# Mutating a nanobody against an Erysiphe neolycopersici DRBM domain protein

The target is a DRBM domain-containing protein from Erysiphe neolycopersici.

Target sequence: MAGKYQVLLRILCVARGWDRPEYEIVKGNCGFYVIVVVNGYSFTGEEAYELDYAKELAAQEAYNYFK

Starting nanobody (VHH), numbered sequentially along the chain rather than by an antibody scheme: QVQLVESGGGLVQAGDSLRLSCAASGRTSSIKWVAWFRQAPGKEREFVAAILASSDRTYYADSVRGRFTISKDNAKNTVNLRMNSLKSEDTAIYYCAAKASTRPMKISDPSDWNYWGQGTQVTVSS

The two are predicted to dock like this:
């Protein structure tokens, strides 16, 4: 159901004692981009046609930042 | 470019309410976030509240949670801060800030915000 980075990010948040990631879906020109908030930080993923992939891109930005 | 202009500051008594407005102009479609920060004399700017431009999702500093409300009016390109139950420690210059970049940011860190207004003074007397 959730993609690889969404799962990794949630596990990271649990391990660090942080609140769960909060995703905001934004309609772009040709698809969606997602803003995710983790530990008081905001990350913006690249636009993608499919929402599930757009969420994954945002989660990847956050995960790679904190890992 | 984005320009931000705060209004609504003034002198009030402890326990009073006050409403601040931040009017945005210029390339406002690029704005991702809007926030209020404040700076008391001799202190660093501190985060008060933030709102996403694309939704009603809001974030608050613990010191103001439950007393202050950030909201937006997309038709007027304004962001408002309603401040209830004001205390003397709320005395500060209140700044509106906006984020237009997609770079990662710490919401509470003033250095991560792209645009700033000139500030409006709020003074709370006992």
């Amino acid at each position: 159901m959730a993609g690889k980075y969404q799962v990794l990010l949630r596990i990271l948040c649990v391990a660090r004692g942080w609140d769960r990631p909060e995703y905001e879906i934004v309609k772009g020109n040709c698809g969606f981009y997602v803003i995710v908030v983790v530990n008081g930080y905001s990350f913006t993923g690249e636009e993608a046609y499919e929402l599930d992939y757009a969420k994954e891109l945002a989660a990847q930005e956050a995960y790679n930042y904190f890992k | 470019q984005v320009q931000l202009v705060e209004s609504g500051g003034g002198l009030v008594q402890a326990g009073d309410s006050l409403r601040l407005s931040c009017a945005a102009s210029g390339r406002t479609s690029s704005i991702k976030w809007v926030a209020w920060f404040r700076q008391a004399p001799g202190k660093e700017r501190e985060f008060v509240a933030a709102i996403l431009a694309s939704s009603d999702r809001t974030y608050y500093a613990d010191s103001v949670r439950g007393r202050f409300t950030i909201s937006k009016d997309n038709a007027k390109n304004t962001v408002n801060l309603r401040m209830n139950s004001l205390k003397s420690e709320d005395t500060a210059i209140y700044y509106c800030a906006a984020k237009a970049s997609t770079r990662p940011m710490k919401i509470s860190d003033p250095s991560d915000w792209n645009y700033w207004g000139q500030g409006t003074q709020v003074t709370v007397s006992s």

All structures and binding changes described here are computed predictions, not laboratory measurements.

## The target's glutamates and its strand at Ser42

The R57H + T102Y variant is dropped, as it is predicted to bind far worse than the starting design, which is the first incumbent. In that design, the binder's CDR2 residue Arg57 forms salt bridges with Glu22 and Glu24 on a target strand, while Thr102 in CDR3 rests against the target's Thr44. Histidine is shorter than arginine and mostly uncharged at neutral pH, so it is probably a poor partner for the glutamates. Tyrosine needs much more room than threonine. The variant yields no reliable model of the complex, and either mutation could be responsible.

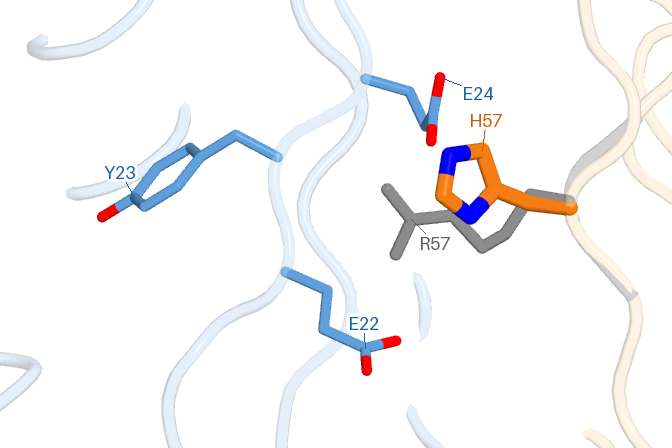
R57H laid onto the incumbent's pose near the target's Glu22, Tyr23 and Glu24, with the old side chain in gray, the new one in orange and target residues in blue. Only one of the repeated predictions is pictured each time, with dashes for its possible hydrogen bonds; the text counts only contacts that most of the models share.

Swap in W33F + T102S and the nanobody ends up a much weaker binder in the prediction. Its CDR1 residue Trp33 lies against the target's Val37 and Ser42 and hydrogen-bonds to the serine. Phenylalanine has no ring NH to donate, and although it still touches Ser42, it exchanges Val37 for the target's Ile35. In CDR3, Ser102 lacks threonine's methyl group and only grazes Thr44, and Met105 loses its packing against Ser42. Both side chains are smaller, so a more loosely filled interface is a plausible reading.

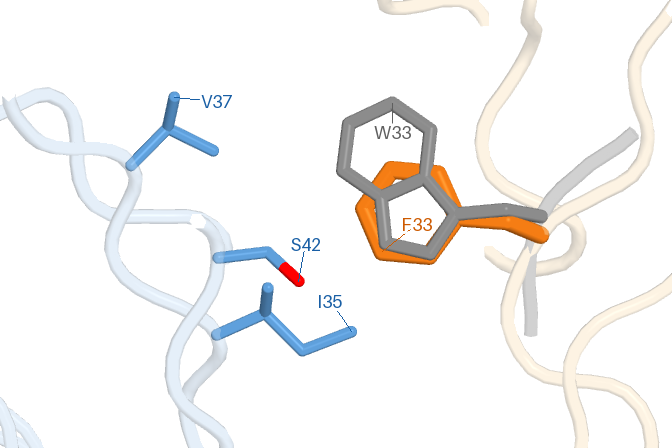
W33F with the target's Ile35, Val37 and Ser42.

Comparing Y59N + I107N with the incumbent gives the incumbent a large advantage in predicted binding. The binder's Tyr59, in CDR2, hydrogen-bonds to the target's Glu22 and touches Val37. Ile107, in CDR3, also touches Val37, and meets the target's loop residue Gly40 through packing and a hydrogen bond between the backbones. Asparagines at both positions probably leave the nonpolar valine poorly covered, though the variant's placement is too uncertain to confirm this.

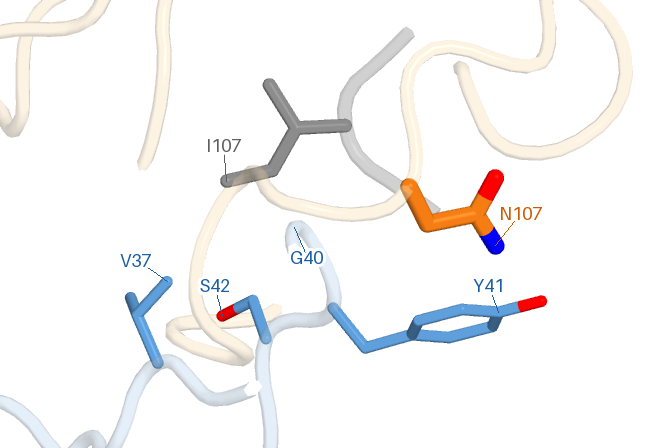
I107N laid onto the incumbent's pose, with the target's Val37, Gly40, Tyr41 and Ser42.

What S55T + T102H produces is weaker predicted binding. The binder's Ser55, in CDR2, hydrogen-bonds to the target's Glu24. Thr55 keeps a hydroxyl but loses that bond and merely brushes the target's Glu24 and Ile25, perhaps because its branched side chain sits differently. His102 keeps the Thr44 contact and also reaches the target's Tyr33, while the binder's Trp33 loses its hydrogen bond to Ser42. The added contact appears not to make up for the lost bonds.

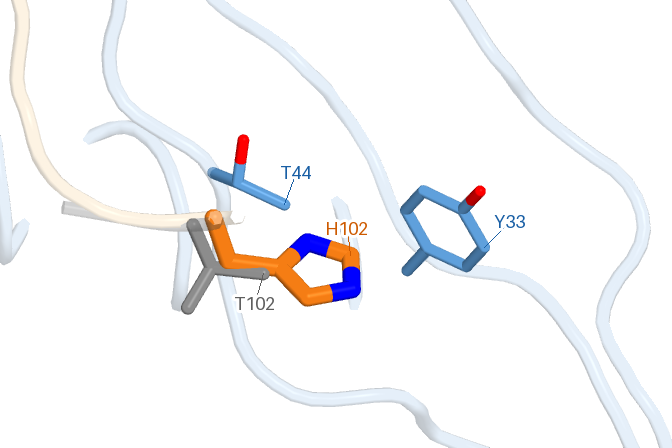
T102H with the target's Tyr33 and Thr44.

K106R registers as a large regression from the incumbent in modelled binding. The binder's Lys106, in CDR3, lies against the target's Tyr41, and arginine keeps both this contact and the positive charge. The contacts therefore do not explain the result. Even a conservative exchange, here a slender amine for a broad guanidinium group, can matter greatly to the prediction.

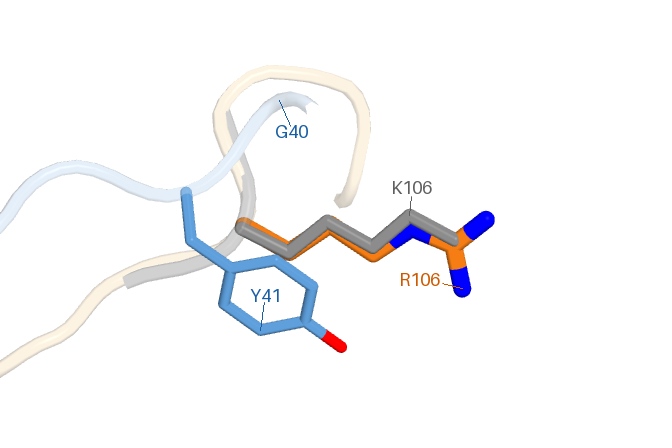
K106R beside the target's Gly40 and Tyr41.

For Y59Q + T102N, the predicted binding verdict is strongly unfavorable. Glutamine can form hydrogen bonds, but it lacks the ring that lets the binder's Tyr59 cover the target's Val37 while reaching Glu22. Asparagine at binder position 102 offers a polar amide where threonine offers a compact, partly nonpolar surface to Thr44. Poorer packing at either site is a possible cause, but no dependable bound structure emerges to show it.

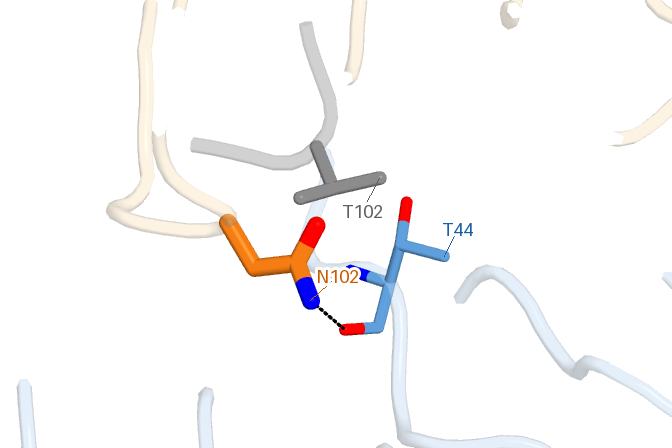
T102N beside the target's Thr44.

## CDR3 at the target's Gly40 and Tyr41

The K106G variant is set aside, with far worse binding expected. Glycine removes the whole side chain that the binder lays against the target's Tyr41, and the model cannot settle on a binding position. It also adds flexibility between the binder's Met105 and Ile107, whose backbones hydrogen-bond to those of the target's Ser42 and Gly40. Lost packing and a looser loop may both contribute. Since arginine also fares badly, the preference seems to be for lysine's particular shape.

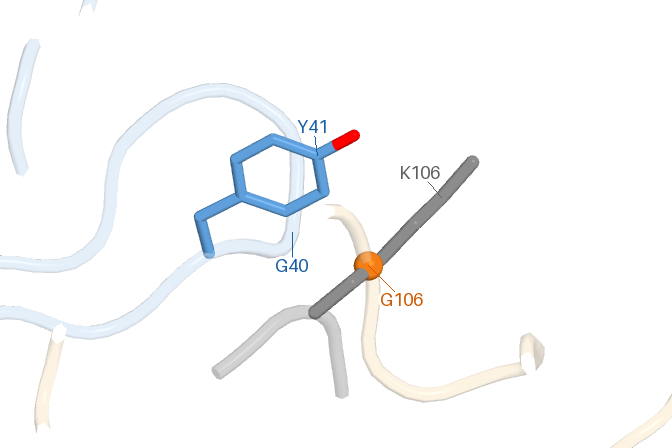
K106G beside the target's Gly40 and Tyr41.

Introduce I107P and the nanobody becomes a far weaker predicted binder. Proline is nonpolar, like isoleucine, but it has no backbone NH and restricts the shape of the chain. It may therefore disrupt the backbone pairing with the target's Gly40, as well as reaching less far toward Val37. This remains an inference, because the variant has no trustworthy docked structure.

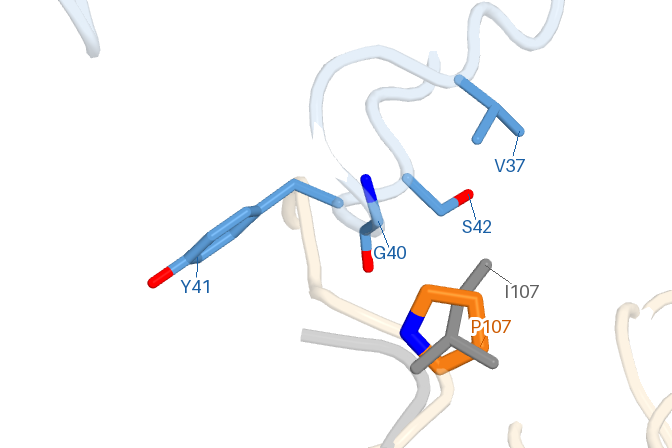
I107P laid onto the incumbent's pose, with the target's Val37, Gly40, Tyr41 and Ser42.

Between Y59F + I107T and the incumbent, computed binding favors the incumbent by a wide margin. Phe59 keeps the binder's aromatic ring but lacks the hydroxyl needed to bond to the target's Glu22. Thr107 keeps isoleucine's branching but is shorter and more polar, which probably suits the target's Val37 less well. The complex cannot be modelled with confidence, and the two effects cannot be separated. Every replacement for Ile107 so far reduces its nonpolar reach.

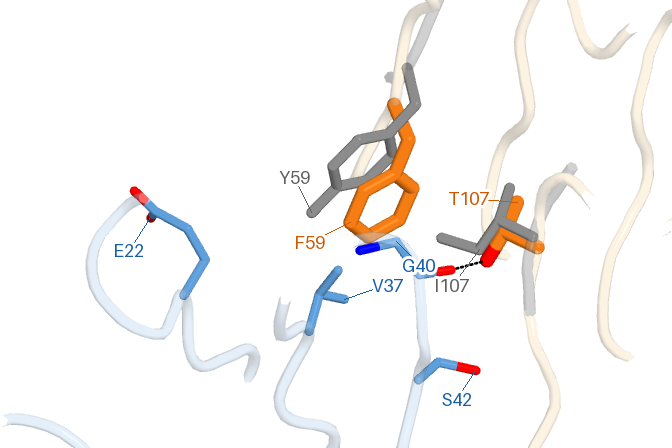
Y59F + I107T with the target's Glu22, Val37, Gly40 and Ser42.

## CDR2 between the target's Glu24 and Ile35

L52F produces much weaker predicted binding. In the incumbent, the binder's Leu52 nestles against the target's Glu24 and Ile35. Phenylalanine is also hydrophobic, but its broad, rigid ring may fit this space less well than a branched aliphatic chain. No convincing binding arrangement is found for the variant.

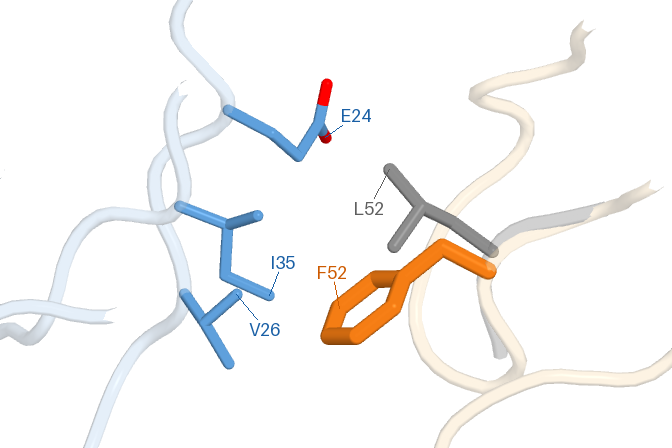
L52F among the target's Glu24, Val26 and Ile35.

L52R + P104Y marks a step back from the incumbent in expected binding. The binder's Arg52 retains leucine's contacts and adds a salt bridge to the target's Glu24. In CDR3, Tyr104 touches the target's Phe43 and helix residue Tyr65, just as proline does. New hydrogen bonds join the binder's Ser54 to Glu24, and the backbones of its Thr102 and Arg103 to the target's Thr44.

Against these gains, the binder's Trp33 loses its Val37 contact and its hydrogen bond to Ser42, and Ser54 leaves the target's Val26. The larger side chains seem to shift the interface, so that new polar bonds come at the expense of the existing fit.

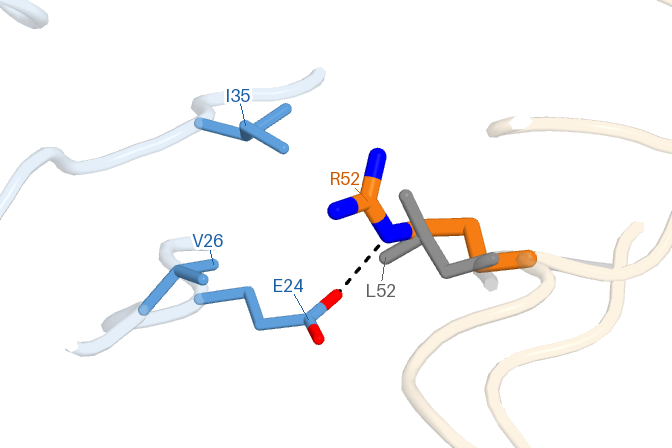
L52R among the target's Glu24, Val26 and Ile35.

## CDR1 and the supporting positions

For K32L, the predicted verdict on binding is favorable, and this variant becomes the incumbent. The binder's Lys32, in CDR1, hydrogen-bonds to the target's Tyr33. Leucine cannot make that bond and has only glancing contact with the target's Tyr33 and Thr44. These contacts do not account for the gain, but they suggest that the hydrogen bond is dispensable.

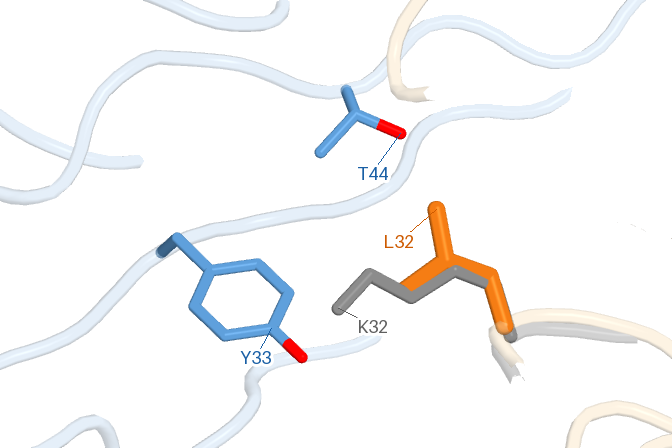
K32L near the target's Tyr33 and Thr44.

The W33S variant, built on the K32L incumbent, is discarded with far worse predicted binding. Serine can hydrogen-bond, but it is probably too short to replace the binder's tryptophan across the target's Val37 and Ser42. The model gives no credible placement for it. Together with the earlier phenylalanine variant, this suggests that the site favors a large ring that also carries a hydrogen-bond donor.

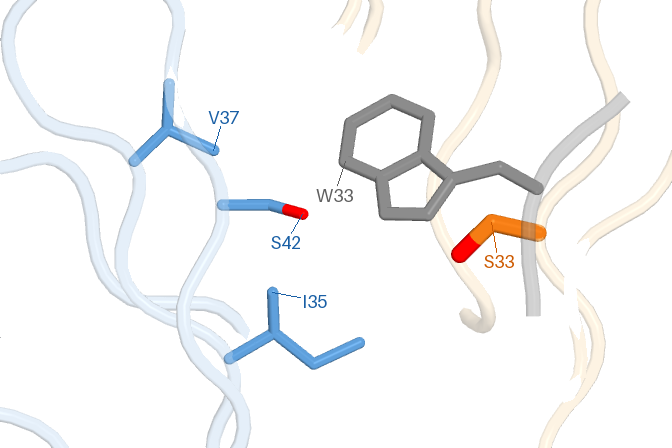
W33S with the target's Ile35, Val37 and Ser42.

Add V34T + T58A and the nanobody ends up a stronger predicted binder, so both mutations join K32L in the incumbent. Neither binder position, 34 in CDR1 or 58 in CDR2, touches the target consistently before or after the change. Threonine makes position 34 more polar at a similar size, and alanine trims position 58. They adjoin the binder's Trp33, Arg57 and Tyr59 and might adjust how those residues are presented, but the contacts offer no explanation, and neither mutation can be credited alone.

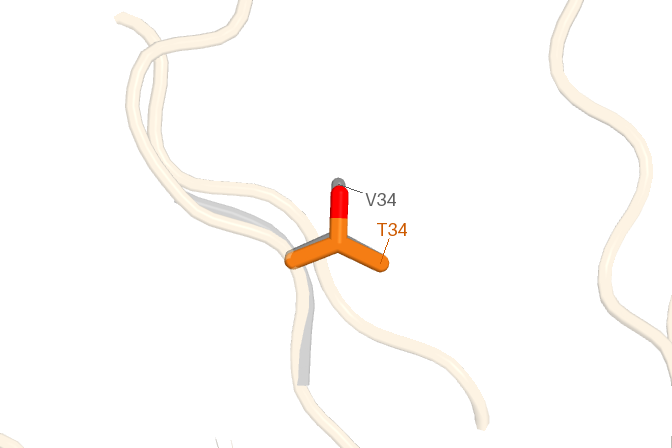
V34T, with no target residue close enough to be drawn.

In L32K + N114D against the incumbent, the predicted advantage goes to the variant, which takes over and retains V34T + T58A. The restored binder Lys32 now rests against the target's Tyr33, which leucine only skims, though its original hydrogen bond does not return. Position 114, in the binder's CDR3, gains a negative charge and has no persistent target contact as either residue. Because leucine is preferred earlier and the reversal is tested only alongside N114D, this result does not establish lysine as the better choice.

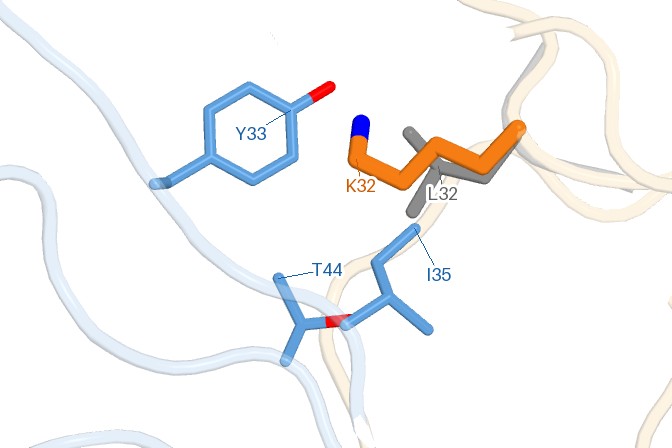
L32K near the target's Tyr33, Ile35 and Thr44.

## CDR1 and CDR2 across the target's sheet

What L52F + R57L yields is far weaker computed binding. In the current incumbent, the binder's Arg57 touches the target's Glu22, hydrogen-bonds to the Tyr23 backbone and forms a salt bridge with Glu24. Leu57 keeps only packing against Glu24. The binder's Phe52 holds on to the target's Ile35 but exchanges Glu24 for Val26.

Elsewhere, the binder's Lys32 leaves the target's Tyr33 and Ser54 leaves Val26, while Ser55 gains packing against Glu24, and Ile107 against Val37 and Ser42. Removing a positive charge beside glutamates is probably costly, but L52F already fares badly alone, so the share due to R57L is unknown.

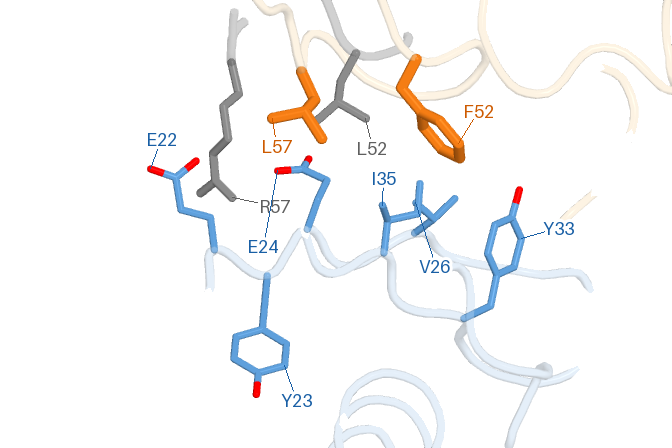
L52F + R57L with the target's Glu22, Tyr23, Glu24, Val26, Tyr33 and Ile35.

K32R + Y59I amounts to a large regression in predicted binding, and the incumbent stands. The binder's Arg32 makes only faint contact with the target's Tyr33 and Thr44. Ile59 loses tyrosine's hydrogen bond and packing with Glu22 and scarcely reaches Val37, although the binder's Ile107 gains a contact with Ser42. Light contact at position 32 is tolerated with leucine, whereas every variant replacing Tyr59 does badly. Y59I is thus the likelier cause, though no variant isolates it.

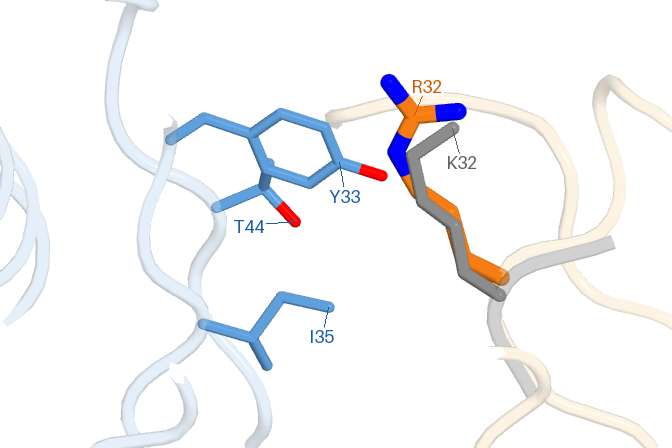
K32R near the target's Tyr33, Ile35 and Thr44.

## What the target wants from a binder

The best design overall carries V34T + T58A + N114D, with lysine restored at position 32. It is predicted to bind far better than the starting design, and its interface is modelled with confidence.

Final sequence: QVQLVESGGGLVQAGDSLRLSCAASGRTSSIKWTAWFRQAPGKEREFVAAILASSDRAYYADSVRGRFTISKDNAKNTVNLRMNSLKSEDTAIYYCAAKASTRPMKISDPSDWDYWGQGTQVTVSS

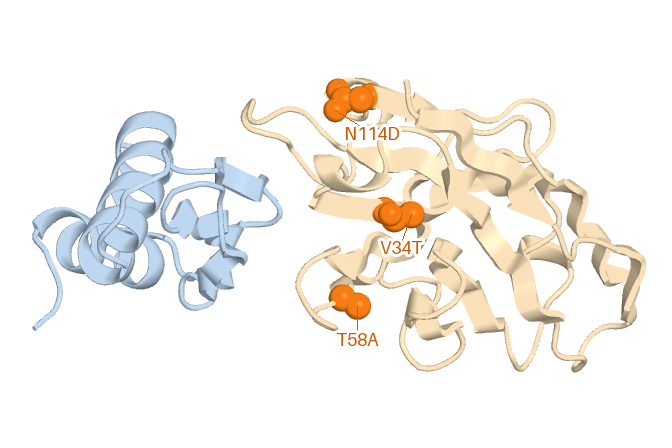
The whole final complex, with the target in pale blue, the binder in pale orange and the side chains that differ from the start as orange spheres.

The predictions favor keeping the original contact residues and exploring around them, since none of the retained mutations touches the target consistently. At the target's Glu22 and Glu24, they favor a long positive side chain at binder position 57, an aromatic hydroxyl at 59 and a small hydroxyl at 55. Leucine at binder position 52 suits the space by the target's Ile35, with the binder's Ser54 against Val26. Tryptophan at binder position 33 covers the target's Val37 and bonds to Ser42. The evidence for binder positions 55, 57 and 59 comes only from paired mutations.

In CDR3, the models favor backbone pairing of the binder's Met105 and Ile107 with the target's Ser42 and Gly40, with lysine between them against Tyr41. The binder's compact Thr102 and Pro104 meet the target's Thr44, Phe43 and Tyr65, although these positions too are only changed in pairs. Binder position 32 appears more tolerant, accepting lysine or leucine.

The predictions argue against shrinking the binder's Trp33, enlarging Leu52, removing the charge at 57 or the hydroxyl at 59, putting arginine or glycine at 106, and placing proline or a small polar residue at 107.